Student: How does a nanobody grip a site where aromatic rings sit among charged side chains and polar loops? The target is an Lcl C-terminal domain-containing protein from Nitrospinota.

Target sequence: MTEQARFVDNGNGTITDNKLQLMWKKTDSFQDTKKWQNWFRGHEYMQIVNLEKFGGFDDWRFPYEDEAFSLLELDKTNKDKYGDDIYLDAVFEPGSAGVTWTEDVKESAALVVQYEDGVKVWPSQYANLNMAVRLCRNLT

Starting nanobody: QLQLVESGGGLVQAGGSLRLSCTASGSIYPTGWFRQGPGKEREFVAYISSSGSFTYYADSVKGRFTISRDNAKNTLYLQMNSLKSEDTAVYYCAALAGLDTLEPVWGKGTRVTVSS

The predicted pose of the binder on its target:
Amino acid sequence: MTEQARFVDNGNGTITDNKLQLMWKKTDSFQDTKKWQNWFRGHEYMQIVNLEKFGGFDDWRFPYEDEAFSLLELDKTNKDKYGDDIYLDAVFEPGSAGVTWTEDVKESAALVVQYEDGVKVWPSQYANLNMAVRLCRNLT
Amino acid sequence: QLQLVESGGGLVQAGGSLRLSCTASGSIYPTGWFRQGPGKEREFVAYISSSGSFTYYADSVKGRFTISRDNAKNTLYLQMNSLKSEDTAVYYCAALAGLDTLEPVWGKGTRVTVSS
């Protein structure tokens, strides 16, 4: 049985995820803006991406916990902005923040998944340093 | 030290409107409103950027609440329309005192009670 590759690089800055039936941006918000984003500024970035119809789409969103965590693959290697190893498929553009915000919130905190070690943390939604978001959308 | 004072809370009937204000003792950067309902954790309500050019709302209030700011007065506003009983909460403003701060400064809150 020939198994389909999980990730397909669509050649337009989008990645199809056949496991989750999602589409991801190839670059995260730090790579696109050269700035870190707190949770709210991440949503500003999302709105800009949607207004510009990146890849022909206007329904880009933050991932949820399980979607973001699914990108952690212990047998894969990529490099973050600092050149450190992260467990992210090489299909994604090297030099990312190595983390992503999610839409999972608790009080004034939101969940972040870290790809250097697979740790989930709950920083303040106002936390900025080293924070970014990788947007996704449903394939529908 | 930055200090925030909320006002404008009170008792209002469902379907009514209320306008909250938050006056800061100095310049404020990105800022927002949070609320804590009875027996609930504090939750995000609305956010506005330093310039006022970007706003973001929790789904539960989208289309009903409007955040705005007057930077000349160091004041943040929350216009609440079409109020529902589930909007009953203590409302807090939160603001960054500077671009490099990691945690917001919080006001002491103003109580909003929506009766049916």
């Amino acid at each position: 049985m020939t198994e389909q590759a999980r990730f397909v690089d669509n050649g337009n800055g989008t990645i199809t995820d056949n496991k989750l039936q999602l589409m991801w941006k190839k670059t995260d918000s730090f790579q696109d803006t050269k700035k870190w984003q707190n949770w709210f500024r991440g949503h500003e970035y999302m709105q800009i991406v949607n207004l510009e119809k990146f890849g022909g789409f206007d329904d880009w969103r933050f991932p949820y916990e399980d979607e973001a965590f699914s990108l952690l693959e212990l047998d894969k290697t990529n490099k973050d902005k600092y050149g450190d190893d992260i467990y992210l498929d090489a299909v994604f553009e090297p030099g990312s923040a190595g983390v992503t915000w999610t839409e999972d919130v608790k009080e004034s905190a939101a969940l972040v998944v870290q790809y250097e070690d697979g740790v989930k943390v709950w920083p303040s939604q106002y936390a900025n340093l080293n924070m970014a978001v990788r947007l996704c959308r449903n394939l529908t | 030290q930055l200090q925030l004072v909320e006002s404008g809370g009170g008792l209002v009937q469902a379907g009514g409107s209320l306008r909250l204000s938050c006056t800061a003792s100095g310049s404020i950067y990105p800022t927002g409103w949070f609320r804590q309902g009875p027996g609930k954790e504090r939750e995000f309500v609305a956010y506005i950027s330093s310039s006022g050019s970007f706003t973001y709302y929790a789904d539960s209030v989208k289309g009903r609440f409007t955040i705005s700011r007057d930077n000349a007065k160091n004041t943040l506003y929350l216009q609440m329309n079409s109020l529902k009983s589930e909007d009953t909460a203590v409302y807090y403003c939160a603001a960054l005192a500077g671009l490099d701060t990691l945690e917001p400064v919080w006001g002491k809150g103003t109580r909003v009670t929506v009766s049916s």

Tutor: It has to cover the rings while leaving polar groups with partners or access to water. The structures and binding effects here are all computed, not measured. Numbering runs sequentially along each chain, without an antibody scheme.

Student: Binder Leu102 only grazes target Ser124, Tyr126, Ala127 and Asn128. What does Leu102Gln do?

Tutor: Predicted binding is much stronger, and this mutant becomes the incumbent, the design on which further mutations are made. Gln102 rests against target Ala127 and hydrogen-bonds to the Asn128 side chain and the backbone of Asn128 and Leu129. Its amide probably satisfies polar groups that leucine cannot.

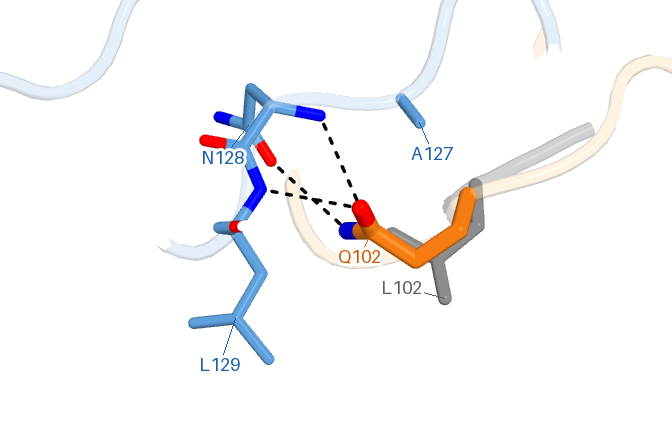
Leu102Gln beside target Ala127, Asn128 and Leu129, with the old side chain gray, the new one orange and target residues blue. Only one of the repeated predictions is pictured each time, with dashes for its possible hydrogen bonds; the description keeps to bonds found in a majority of the models.

Student: What if Gln102Ile replaces that amide, bonded to target Asn128 and Leu129, with a branched hydrocarbon?

Tutor: It is predicted to be very harmful. Isoleucine still meets target Ala127, and its backbone hydrogen-bonds to Ser124, but the bonds to Asn128 and Leu129 disappear. Packing apparently cannot substitute for them.

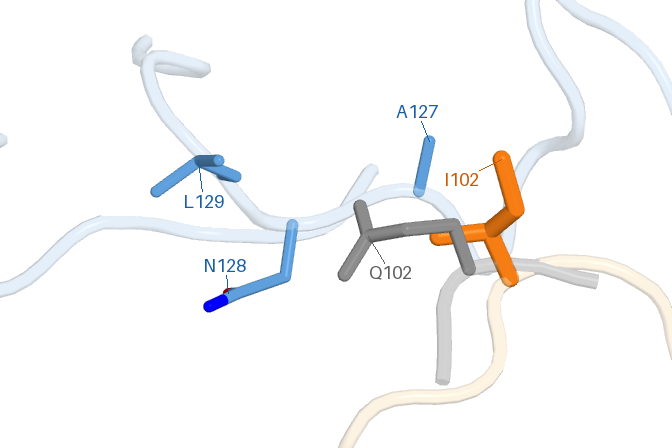
Gln102Ile beside target Ala127, Asn128 and Leu129.

Student: Binder Tyr47 lies against target Phe40 and Tyr126 and hydrogen-bonds to Asn38. How does Tyr47Pro fare?

Tutor: Predicted binding is far weaker. No reliable bound arrangement emerges, so the new contacts are unknown. Proline removes both ring and hydroxyl, and may also distort the binder's strand.

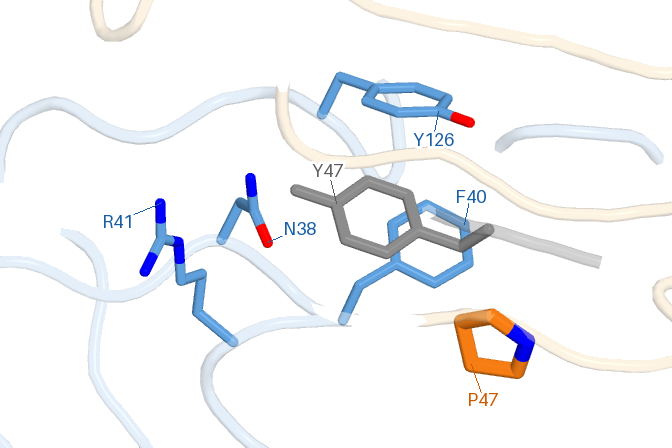
Tyr47Pro with target Asn38, Phe40, Arg41 and Tyr126.

Student: And Gln102Asp, where glutamine engages the target loop from Ala127 to Leu129?

Tutor: Predicted binding is weaker, so glutamine stays. Aspartate keeps the Ala127 contact but none of the hydrogen bonds. It is shorter and, when charged, cannot donate one, which probably suits this loop poorly.

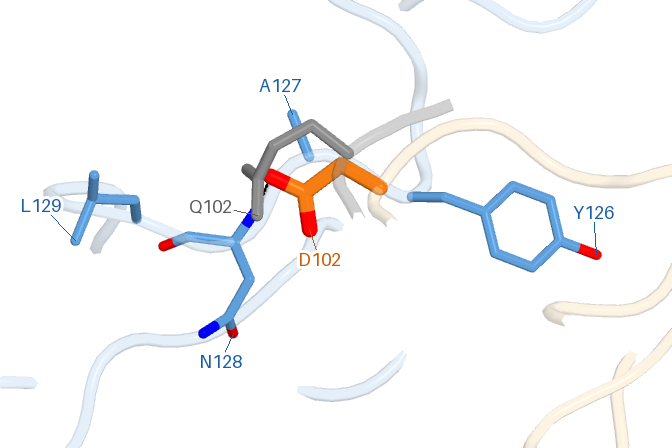
Gln102Asp near target Tyr126, Ala127, Asn128 and Leu129.

Student: Binder Ser49 just brushes target Arg41. What happens with Ser49Ile?

Tutor: The mutation is predicted to be strongly harmful. Isoleucine reaches target Glu44 and Gln47, but the nanobody shifts. Despite some new contacts, binder Gly32 loses its backbone hydrogen bond to target Tyr126, and binder Arg42 its salt bridge to target Glu107. The branched bulk may not fit the original arrangement.

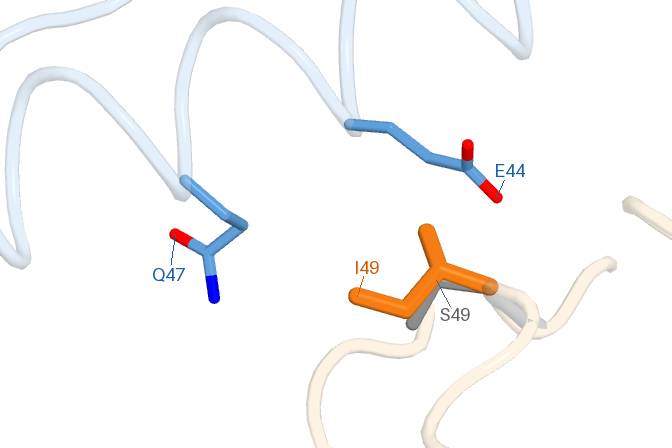
Ser49Ile near target Glu44 and Gln47, with the old binder laid onto the new pose.

Student: Binder Phe54 leans on target Arg41 and Glu44. What about Phe54His?

Tutor: This mutant has much weaker predicted binding and cannot be placed on the target with confidence. A smaller, more polar ring may be a poorer cover for the hydrocarbon stems of those charged residues.

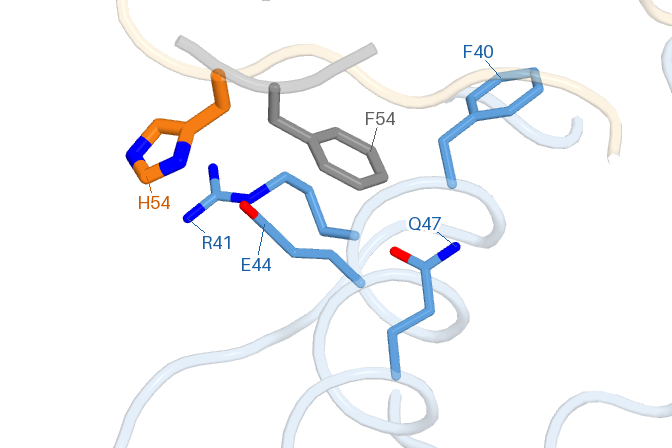
Phe54His with target Phe40, Arg41, Glu44 and Gln47.

Student: Binder Ala94 has only marginal contact with target Tyr126. What does Ala94Phe give?

Tutor: Far weaker predicted binding, with no trustworthy model of the complex. The added ring may crowd the space for Tyr126 or disturb the nanobody's own packing.

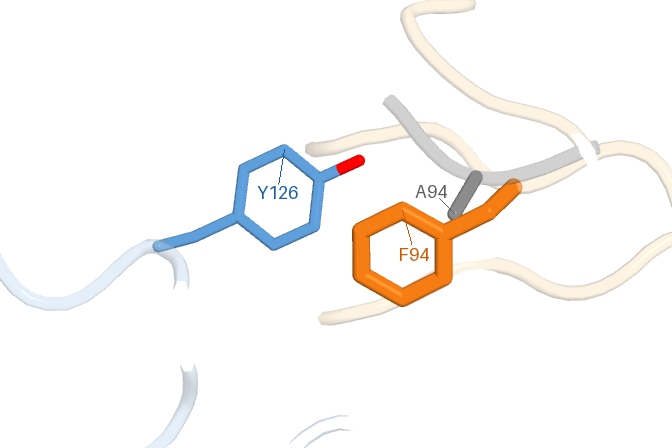
Ala94Phe beside target Tyr126.

Student: Suppose Tyr47Glu replaces the tyrosine that meets target Asn38, Phe40 and Tyr126?

Tutor: That is predicted to be very harmful. Glutamate still touches Phe40 and forms a salt bridge with target Arg41, but gives up Asn38 and Tyr126. Binder Gly32 also loses its bond to Tyr126. The new charge pair seems a poor trade for a ring that touches both target aromatics.

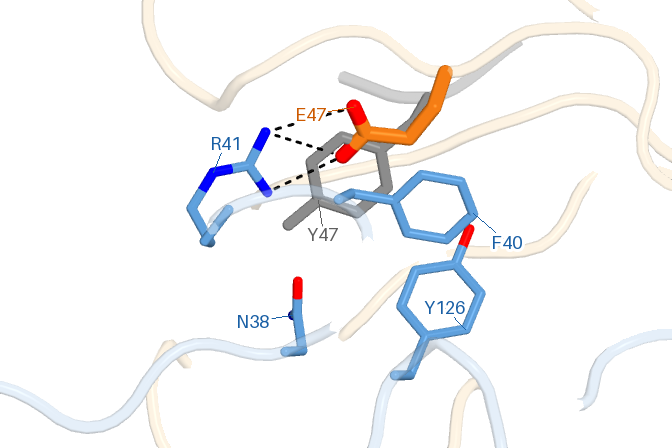
Tyr47Glu with target Asn38, Phe40, Arg41 and Tyr126.

Student: How about Ser49Asp, at the serine that skims target Arg41?

Tutor: It is predicted to be harmless, with no clear gain, so the incumbent keeps serine. Aspartate forms a salt bridge with Arg41, but the cost of drawing both charges away from water may cancel the attraction.

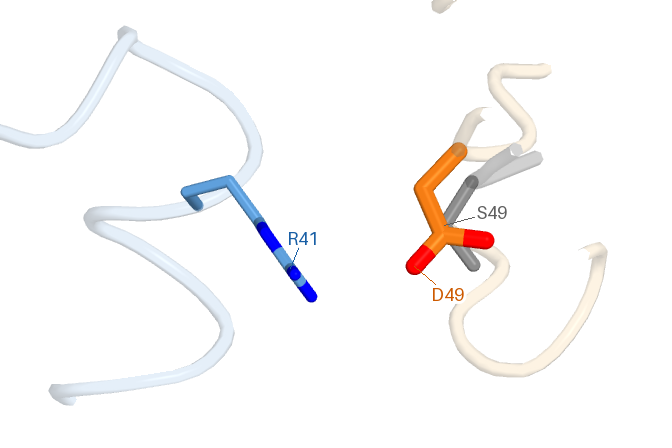
Ser49Asp beside target Arg41.

Student: Binder Leu99 has no consistent contact with the target. What follows from Leu99Pro?

Tutor: Predicted binding is stronger, and Pro99 joins Gln102 in the incumbent. Proline makes no lasting contact either, but binder Pro30 and Ala94 now settle against target Tyr126. By restricting the backbone, it may hold the binder's loop in a shape that suits the site.

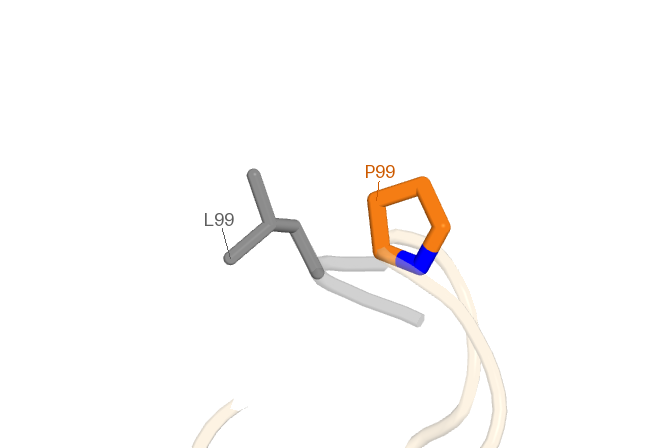
Leu99Pro, with no target residue close enough to be drawn.

Student: Binder Tyr56 sits against target Trp39 and His43. How does Tyr56Arg compare?

Tutor: Predicted binding is much weaker. Arginine pairs with the target's Glu103 instead, the nanobody moves, and binder Pro30 and Gly32 lose their contacts with target Tyr126. Tyrosine's packing against the helix probably helps keep the whole interface aligned.

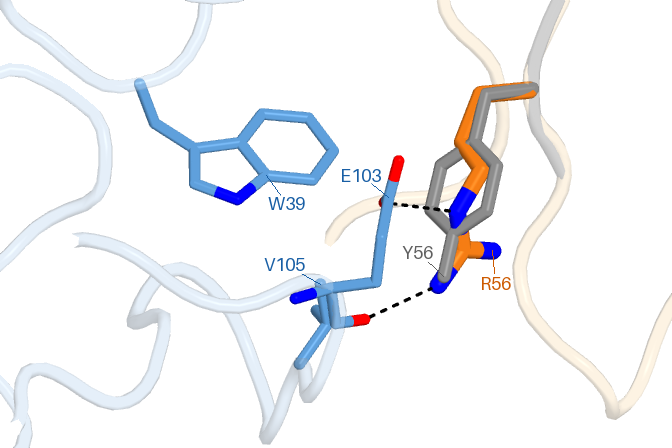
Tyr56Arg near target Trp39, Glu103 and Val105, with the old binder laid onto the new pose.

Student: The binder's own Glu103 scarcely reaches target Ser124. What does Glu103Thr do?

Tutor: Predicted binding is essentially unchanged, and the mutation is not carried forward. Threonine is just as peripheral to Ser124. Binder Gln102 gains a backbone-to-backbone hydrogen bond with target Ala127, apparently with little net benefit.

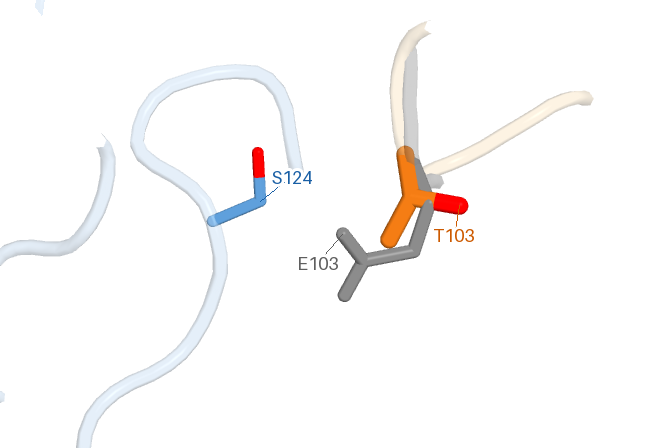
Binder Glu103Thr beside target Ser124.

Student: In the incumbent, Ala94 now rests on target Tyr126. What about Ala94Tyr?

Tutor: It is predicted to be severely harmful, and the binding geometry is left uncertain. Since phenylalanine behaves similarly, the likely problem is ring size, which a hydroxyl does nothing to relieve.

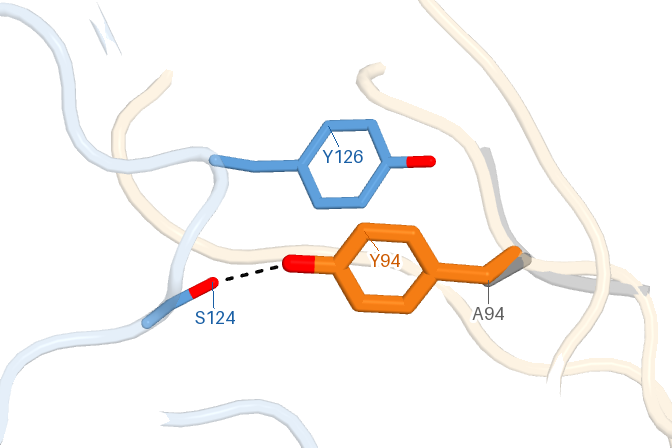
Ala94Tyr near target Ser124 and Tyr126.

Student: Binder Thr31 lightly touches target Tyr126. How does Thr31Gly turn out?

Tutor: It is predicted to be helpful, so the incumbent now carries Gly31, Pro99 and Gln102. Glycine also only grazes Tyr126, and the contacts do not explain the gain. Its backbone freedom might help neighboring binder Pro30 and Gly32 fit around that residue.

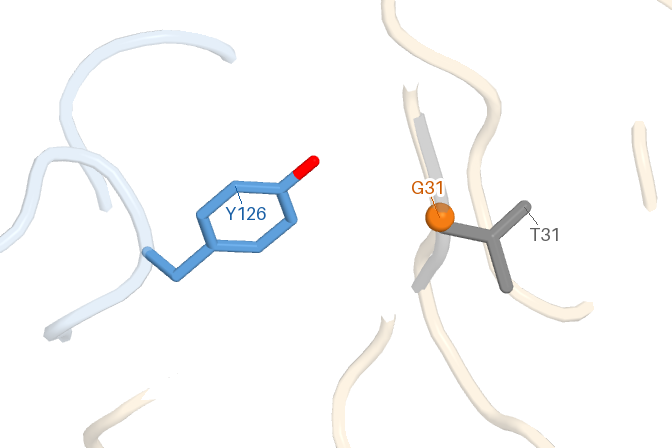
Thr31Gly beside target Tyr126.

Student: Gln102Asn shortens the side chain bonded to target Asn128 and Leu129 by one carbon. What is the result?

Tutor: Predicted binding is far weaker. Asparagine retains the target Ala127 contact and the bond to the Asn128 backbone, but misses the Asn128 side chain and Leu129. Reach therefore seems to matter alongside amide chemistry. The contacts do not explain why the penalty is larger than for aspartate.

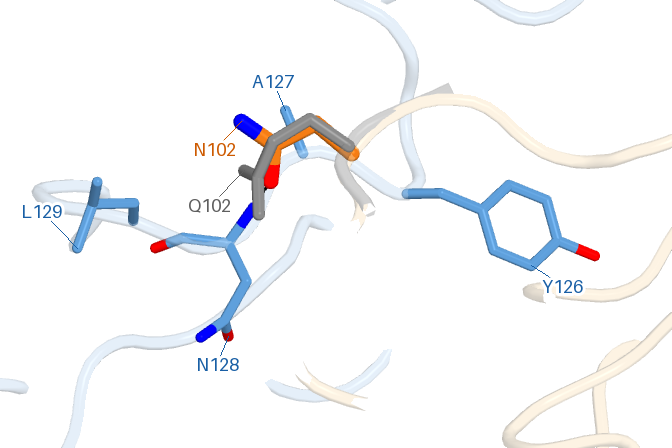
Gln102Asn near target Tyr126, Ala127, Asn128 and Leu129.

Student: Binder Phe54 currently covers target Phe40, Arg41 and Glu44. And with Phe54Leu?

Tutor: The mutation is predicted to be very harmful. Leucine keeps only Glu44, and although binder Tyr56 picks up target Phe40, binder Tyr47 loses its bond to target Asn38. Hydrophobicity without a broad, flat ring seems insufficient here.

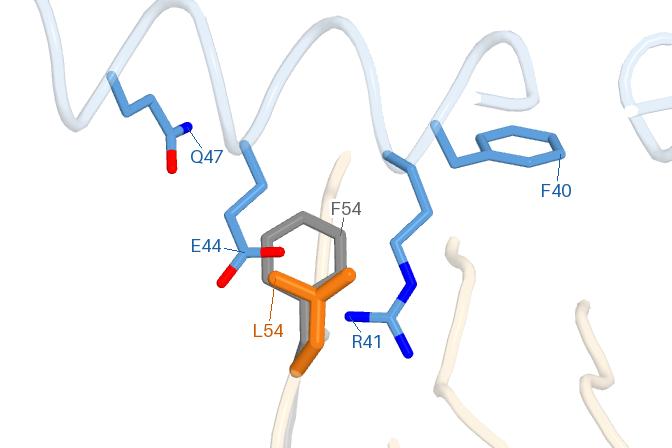
Phe54Leu with target Phe40, Arg41, Glu44 and Gln47.

Student: Binder Leu96 presses against target Tyr126. What does Leu96His change?

Tutor: Predicted binding becomes much weaker. Histidine still touches Tyr126, but binder Gln102 loses its hydrogen bond to the side chain of target Asn128. A rigid, polar ring may fit this spot less well and unsettle the contacts next door.

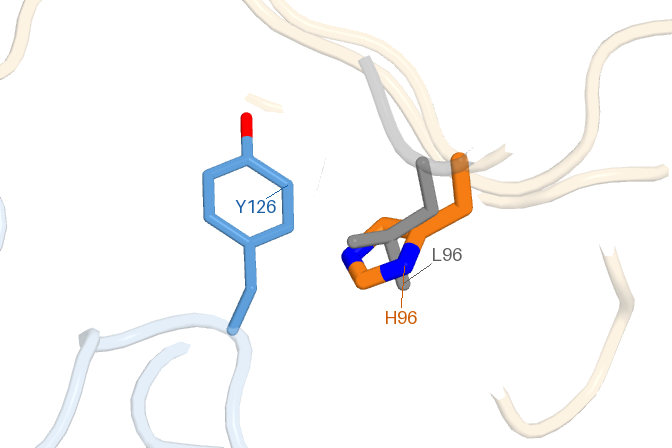
Leu96His beside target Tyr126.

Student: What about Phe54Ile, replacing the ring over target Phe40, Arg41 and Glu44?

Tutor: Predicted binding is far weaker, with no dependable placement from which to read contacts. Together with histidine and leucine, this suggests that the position needs a side chain both aromatic and nonpolar.

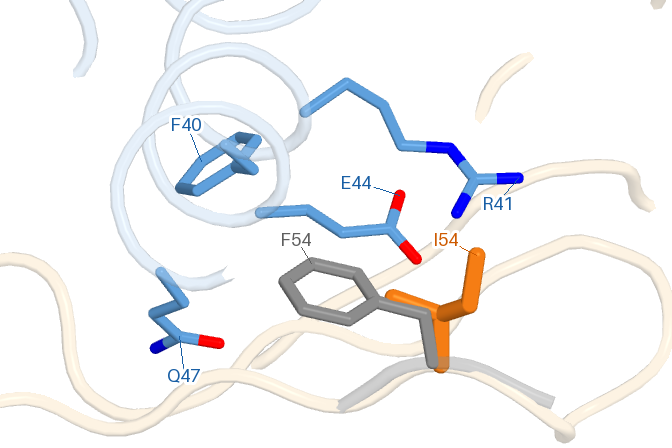
Phe54Ile near target Phe40, Arg41, Glu44 and Gln47, with the mutant laid onto the earlier design's pose.

Student: Which design ranks highest overall?

Tutor: The one combining Thr31Gly, Leu99Pro and Leu102Gln. Its predicted binding is much stronger than that of the starting nanobody, and its interface is modelled with confidence.

Final sequence: QLQLVESGGGLVQAGGSLRLSCTASGSIYPGGWFRQGPGKEREFVAYISSSGSFTYYADSVKGRFTISRDNAKNTLYLQMNSLKSEDTAVYYCAALAGPDTQEPVWGKGTRVTVSS

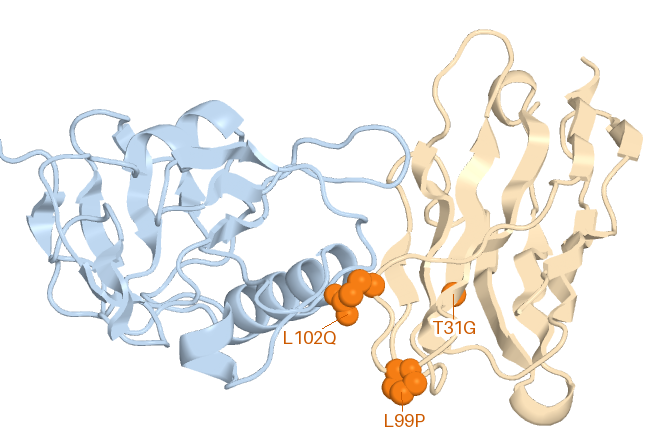
The whole final complex, with the target pale blue, the binder pale orange and side chains that differ from the start as orange spheres.

Student: So what does this target want from a binder?

Tutor: The predictions favor a close fit around target Tyr126, supplied by binder Pro30, Phe34, Tyr47, Ala94, Leu96 and Pro104, with a backbone hydrogen bond from Gly32. Position 94 does best small, and 96 prefers leucine to histidine. Binder Gly31 and Pro99 are favored too, perhaps through loop shape.

Along the target helix, the predictions favor aromatic binder residues: Tyr47 on Phe40, with a hydrogen bond to nearby Asn38, Phe54 across Phe40, Arg41 and Glu44, and Tyr56 on Trp39 and His43. The target loop at Asn128 and Leu129 calls for an amide with glutamine's reach at binder position 102.

Aspartate at binder position 49 and threonine at 103 appear tolerated without benefit. The changes to avoid are large rings at 94, branched hydrophobic bulk at 49, shorter or nonpolar side chains at 102, and giving up the aromatic residues at 47, 54 or 56, even in exchange for a salt bridge.